Reshaping a minibinder against a DUF2911 protein

The target is a DUF2911 domain-containing protein from Flavobacteriales: MAIIDGAHIHIDYSSPRVRDRIIFGGLVGYNTVWQAGAHKATWIETSKDLLIGDKILPAGKYAFFTVPGKENWKVMFNSRWDQHGKDEYDEKENVVVLEVHSETLENVQEALTYEVEKIESDEGAISLTWERKKISIPFQVRTE

The starting binder has 70 residues: RYEFLAPYLAPSVKEFRPDALAEQKERNPGISEDDLLYKFFRSAAEGAASYEGDEFADKLIEIIDALRRQ

A model of the two together, with the target as the first chain:
Amino acid sequence: MAIIDGAHIHIDYSSPRVRDRIIFGGLVGYNTVWQAGAHKATWIETSKDLLIGDKILPAGKYAFFTVPGKENWKVMFNSRWDQHGKDEYDEKENVVVLEVHSETLENVQEALTYEVEKIESDEGAISLTWERKKISIPFQVRTE
Amino acid sequence: RYEFLAPYLAPSVKEFRPDALAEQKERNPGISEDDLLYKFFRSAAEGAASYEGDEFADKLIEIIDALRRQ
């Protein structure tokens, strides 16, 4: 959990390990929906509205899904947070959808890891790192 | 050797192997091409459970492991 400009941000996820496998392009297919975790869906909760790109994510709890690409990933905040993995994923329930650039790392991140990073007093980023890929989703906390 | 299985792994191999294999060669200097292909196809077969179910993935893994032993 992290607090940015009074917004309480909590991320619940499973943290699988690479275990000398090929993750992106192998275990996790490119261009297919992935719950960005293991088995159970990842959810992200915020106590305040967040500005993500030009979209507002209202205060609440959201399932987090991704579509990994080689250089850009689609990420989705989905209102149906109480679901098992991606079994019942429905794009009609997406509240915010955006593309983010995937950074390629020099070293392998063995454990799938989410972080909430502070950038400015009212700005942060939700990052996901696994294997040799990192994505960051910048946001601004809304005061209204 | 394993490549005929690619259609059964379609989502996992849609961008079939060049980028992933390049990274794996860098991480494992001296790895044989057969060892690298095995690693790739075994990883993708494990991933098949996410969209085809555990039983399907287990059968793919069994086939891949059997081919490895030949």

The site consists of target loops, chiefly the stretch from Asp20 to Thr32, along with Lys70, Lys86, Asp87 and Arg132. The binder meets it with its second and third helices. Each effect described here is judged from a predicted complex, so structures and outcomes alike are computed rather than measured. Every variant is built on the best design so far, the template, and compared with it.

The first variant has lysine in place of Glu15 and glycine in place of Phe40. By the model's reckoning, it is a far weaker binder than the template. Glu15 has no steady target contact, while Phe40 rests against the target's Ile22, and the variant finds no reliable pose. Losing the ring is a plausible cause, but the two mutations cannot be separated.

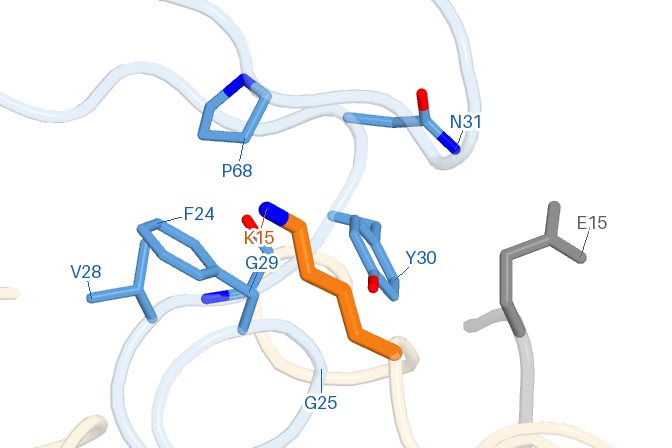
Lysine in place of Glu15, overlaid on the template's pose near target Gly29, Tyr30 and Asn31, with the old side chain gray, the new one orange and target residues blue. In every panel, a dashed line is a polar contact in that particular model; the discussion ignores those that don't recur across predictions.

If the binder takes on valine in place of Ser12, its engagement with the target will likely be impaired. This serine, on the second helix, just grazes the target's Gly29. With valine the model cannot place the binder confidently, perhaps because a branched side chain is too bulky so near the loop.

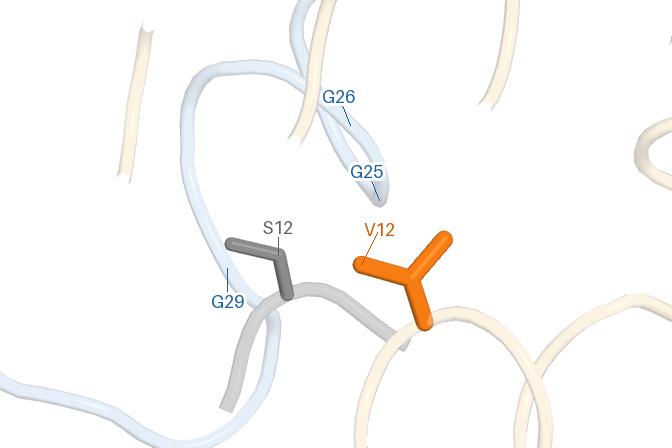
Valine in place of Ser12, overlaid on the template's pose beside target Gly25, Gly26 and Gly29.

Relative to the template, phenylalanine in place of Glu46 is predicted to strongly disfavor complex formation. On the third helix, Glu46 forms a salt bridge with the target's Arg21. An uncharged ring cannot supply that pairing, which may be why no convincing pose emerges.

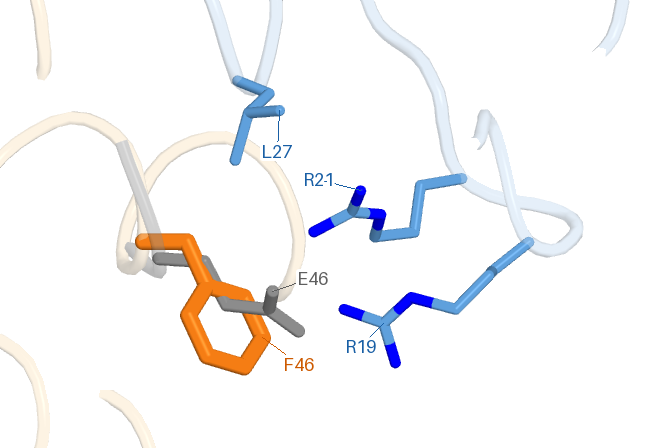
Phenylalanine in place of Glu46, overlaid on the template's pose with target Arg19, Arg21 and Leu27.

Alanine in place of Gly47 sharply reduces predicted binding. The glycine only brushes the target's Leu27, yet one added methyl group leaves the pose uncertain. Alanine normally suits a helix better than glycine does, so the likely problem is a lack of room against the target.

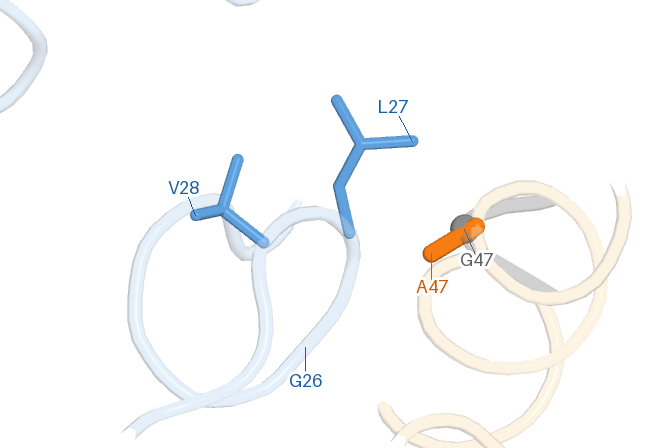
Alanine in place of Gly47, overlaid on the template's pose by target Gly26, Leu27 and Val28.

With histidine in place of Ser43 and lysine in place of Ala44, modelled binding is far worse than the template's. Ser43 sits against the target's Ile22 and hydrogen bonds to its backbone, while Ala44 lightly touches target Gly26 and Leu27. The variant has no dependable pose, and either larger side chain could be crowding the loop.

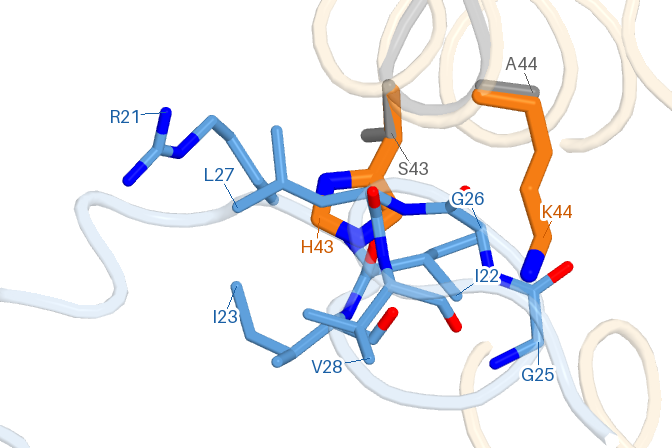
Histidine in place of Ser43 and lysine in place of Ala44, overlaid on the template's pose near target Ile22, Gly26 and Leu27.

A variant with only glutamine in place of Ala44 is, by the model's reckoning, a much weaker binder. The light contact with target Gly26 and Leu27 gives way to an unresolved pose. Light contact need not mean spare space: alanine may be about all that fits here.

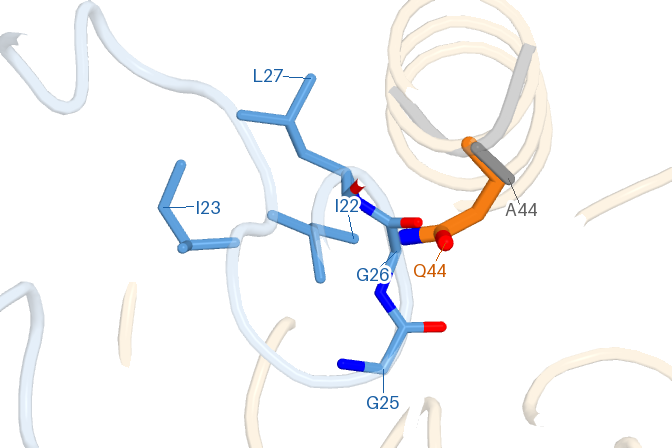
Glutamine in place of Ala44, overlaid on the template's pose next to target Ile22, Gly26 and Leu27.

Given tyrosine in place of Lys39, the binder's engagement is expected to be severely impaired. Lys39 lies along the target's Asp20, Arg21 and Ile22 and forms a salt bridge with Asp20. Tyrosine offers neither the charge nor the flexible reach, which could explain why the model cannot settle on a pose.

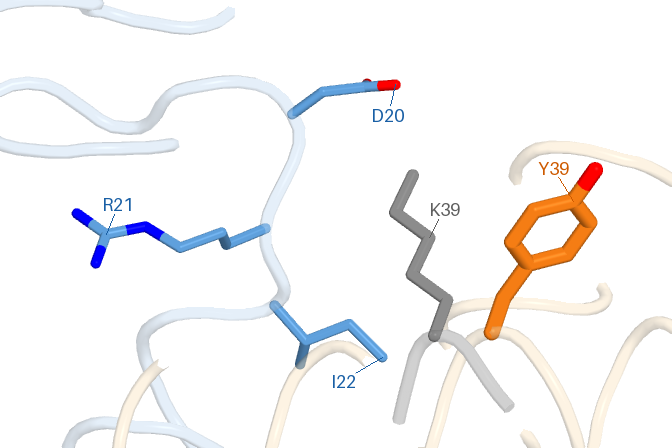
Tyrosine in place of Lys39, with target Asp20, Arg21 and Ile22.

Aspartate in place of Asn28 is predicted to favor complex formation. The position lies in a binder loop, and neither side chain makes steady contact with the target, so the contacts do not explain the gain. Asp28 joins the template.

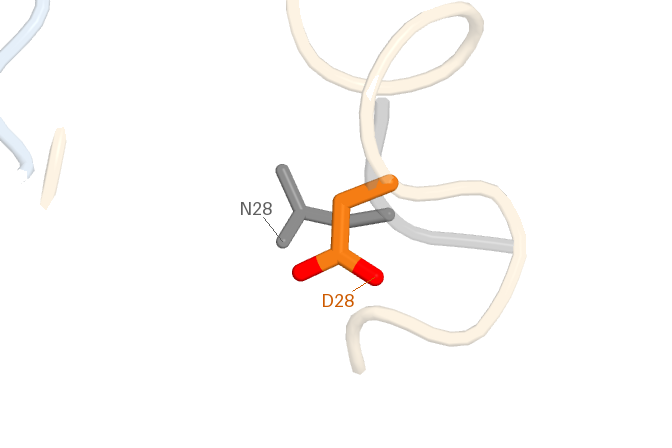
Aspartate in place of Asn28, with no target residue close enough to draw.

In this binder, aspartate in place of Phe16 boosts predicted binding. The phenylalanine, on the second helix, leans on the target's Tyr30 and Lys70. Aspartate keeps the Tyr30 contact and forms a salt bridge with Lys70, suggesting that this partly charged patch suits a small acid better than a hydrophobic ring. Asp16 is carried forward too.

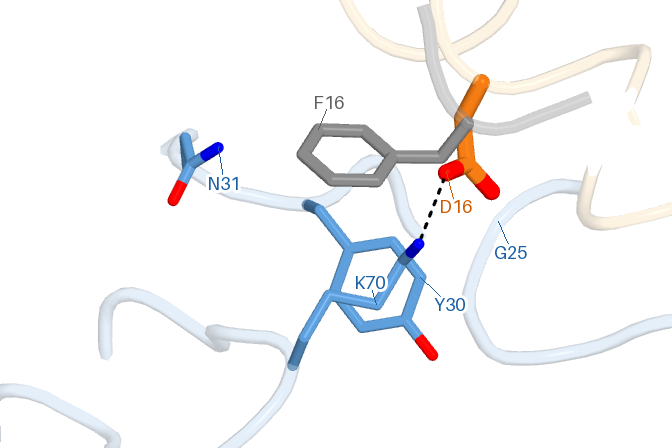
Aspartate in place of Phe16, among target Gly25, Tyr30, Asn31 and Lys70.

With glutamate in place of Phe40, computed binding is far worse than the template's. The ring's contact with the target's Ile22 is replaced by no trustworthy pose at all. Isoleucine is a poor partner for a charge, and this mutation alone points to a need for hydrophobic packing here.

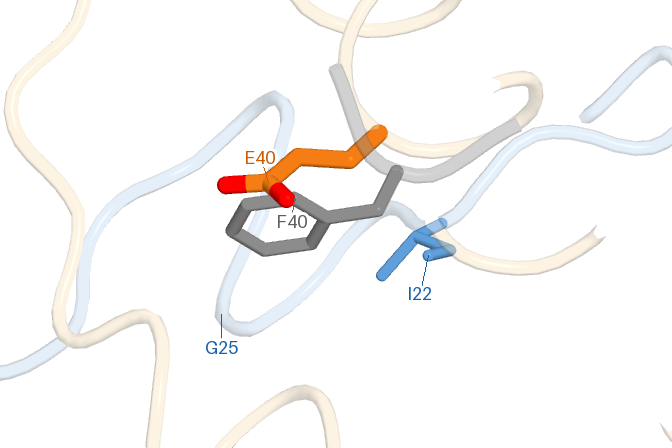
Glutamate in place of Phe40, beside target Ile22 and Gly25.

By the model's reckoning, a variant with glycine in place of Ser12 is about as good a binder as the template. In the current template, Ser12 hydrogen bonds to the backbone of the target's Tyr30. Glycine only skims target Gly29 and Tyr30, but the binder's Val13 now settles against target Gly25 and Gly26, possibly compensating. The template keeps its serine.

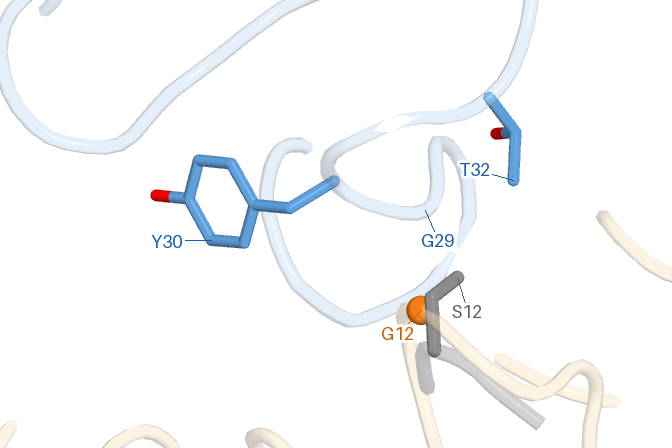
Glycine in place of Ser12, near target Gly29, Tyr30 and Thr32.

If the binder takes on alanine in place of Ser43, its engagement will likely be greatly impaired. Alanine still sits against the target's Ile22 and also meets Gly26, but it cannot make the hydrogen bond to the Ile22 backbone. Since the mutation removes only a hydroxyl, that bond looks like a key anchor.

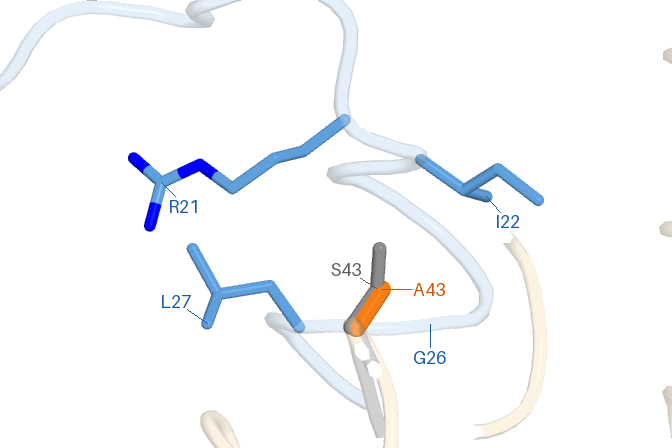
Alanine in place of Ser43, with target Arg21, Ile22, Gly26 and Leu27.

Together, tryptophan in place of Arg27 and asparagine in place of Ala44 are predicted to strongly disfavor complex formation. Tryptophan keeps Arg27's contact with the target's Arg132 without the like charge, and Asn44 presses on target Gly26. Elsewhere, the binder's Asp16, Asp19 and Ala20 gain contacts, while its Ser12 loses the bond to target Tyr30 and its Tyr51 leaves target Thr32. Crowding at position 44 would fit the glutamine result, though neither mutation is isolated.

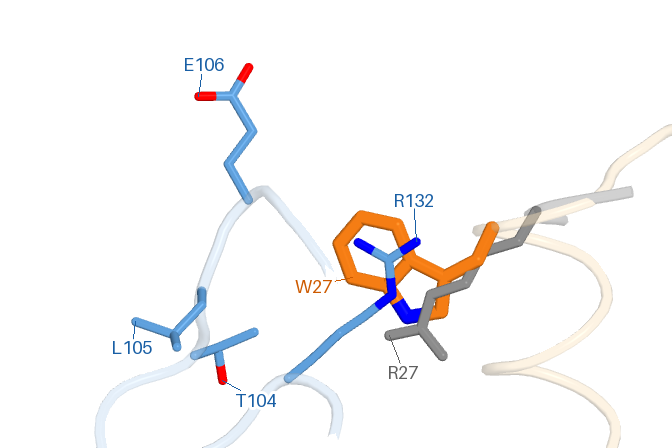
Tryptophan in place of Arg27, near target Thr104, Leu105, Glu106 and Arg132.

Aspartate in place of Ser12 reduces modelled binding. It rests on the target's Tyr30 but loses the hydrogen bond to that residue's backbone. Glycine gives up the same bond at no evident cost, so size is the better explanation: both valine and aspartate outgrow serine.

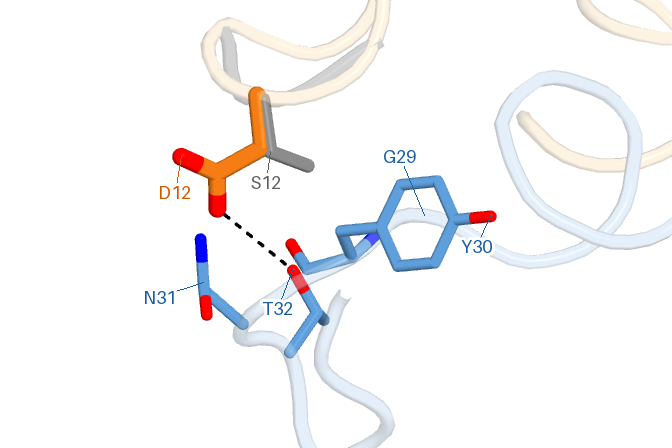
Aspartate in place of Ser12, by target Gly29, Tyr30, Asn31 and Thr32.

After phenylalanine in place of Val13 and proline in place of Glu46, predicted binding is far worse than the template's. Val13 grazes the target's Gly25, Gly26 and Gly29, and Glu46 by now pairs with both target Arg19 and Arg21. No clear pose survives. The ring may crowd the glycines, and proline removes the charge and tends to disrupt helices, so either could be responsible.

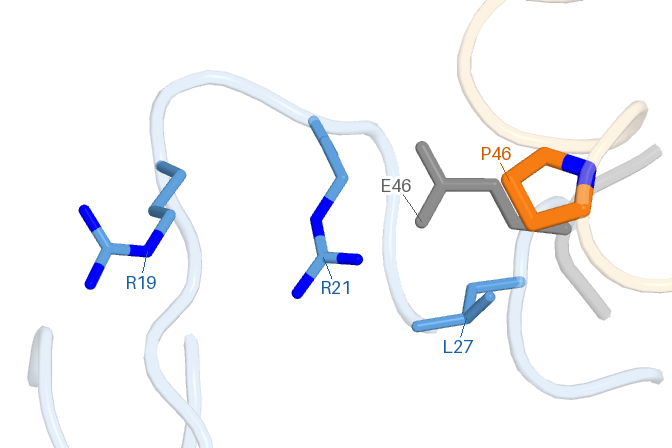
Proline in place of Glu46, with target Arg19, Arg21 and Leu27.

The model reckons a variant with leucine in place of Glu46 a weaker binder than the template. Both salt bridges disappear, leaving only glancing contact with the target's Arg21 and Leu27. Leucine is comfortable in a helix, so the missing negative charge is the likely cause, as with phenylalanine.

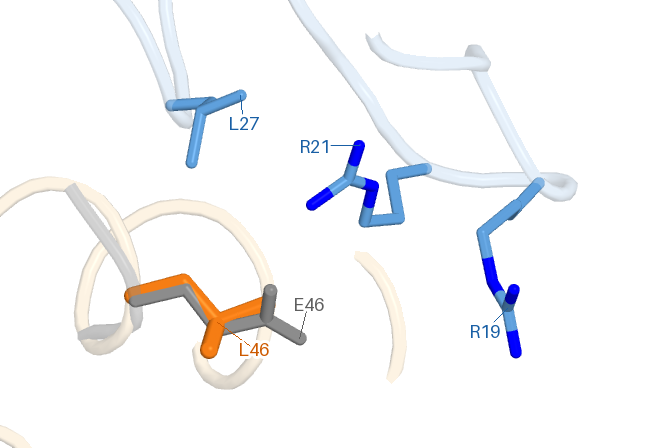
Leucine in place of Glu46, facing target Arg19, Arg21 and Leu27.

With alanine in place of Val13 and alanine in place of Ser50, engagement will likely be enhanced. Ala13 drops valine's faint contacts with the target's glycines, while Ala50 brushes target Asp87 as well as the Lys86 that serine touched. The binder's Ser12 trades its hydrogen bond for contact with target Gly29, and its Tyr51 leaves target Thr32. Its Asp16 gives up the Lys70 salt bridge, instead meeting target Gly25 and bonding to the Tyr30 backbone. Smaller side chains may let the helices reseat, but neither mutation can claim the credit alone. Both are kept.

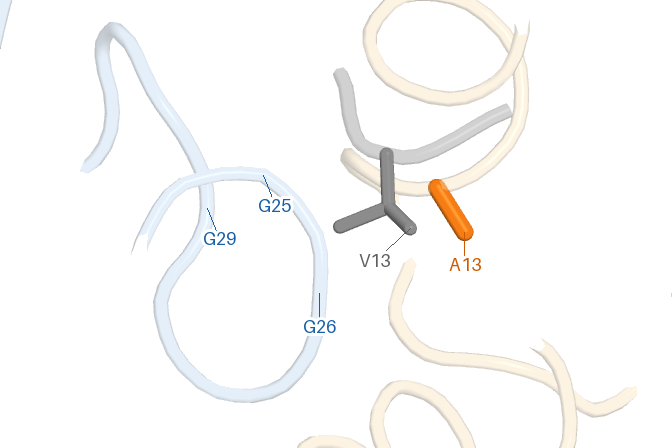
Alanine in place of Val13, near target Gly25, Gly26 and Gly29.

That variant is the best overall, carrying Ala13, Asp16, Asp28 and Ala50. Its modelled interface is confident, and it is predicted to bind far better than the starting design.

Its sequence is: RYEFLAPYLAPSAKEDRPDALAEQKERDPGISEDDLLYKFFRSAAEGAAAYEGDEFADKLIEIIDALRRQ

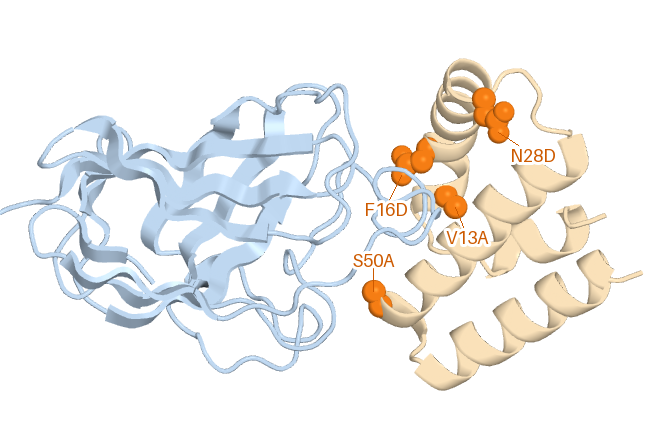
The whole final complex, with the target pale blue, the binder pale orange and side chains that differ from the start as orange spheres.

The predictions favor a binder whose third helix grips the target's loop around Ile22. That means lysine at binder position 39 for target Asp20, a hydrophobic ring at 40 against Ile22, serine at 43 for the Ile22 backbone, and glutamate at 46 for Arg21. On the second helix they favor aspartate at 16, beside target Tyr30. Binder Asp19 pairs with target Lys70, Gln24 meets Ile22, Arg27 lies against Arg132 and Tyr51 hydrogen bonds to Lys86, though none of these is tested alone.

Facing the target's glycine-rich stretch, the predictions favor small side chains: serine or glycine at binder position 12, alanine at 44 and glycine at 47. Alanines at 13 and 50 are favored as a pair, and aspartate at 28 for reasons the contacts leave open. The changes to avoid are added bulk at 12, 44 or 47, a charge at 40, and loss of the hydroxyl at 43 or the charges at 39 and 46.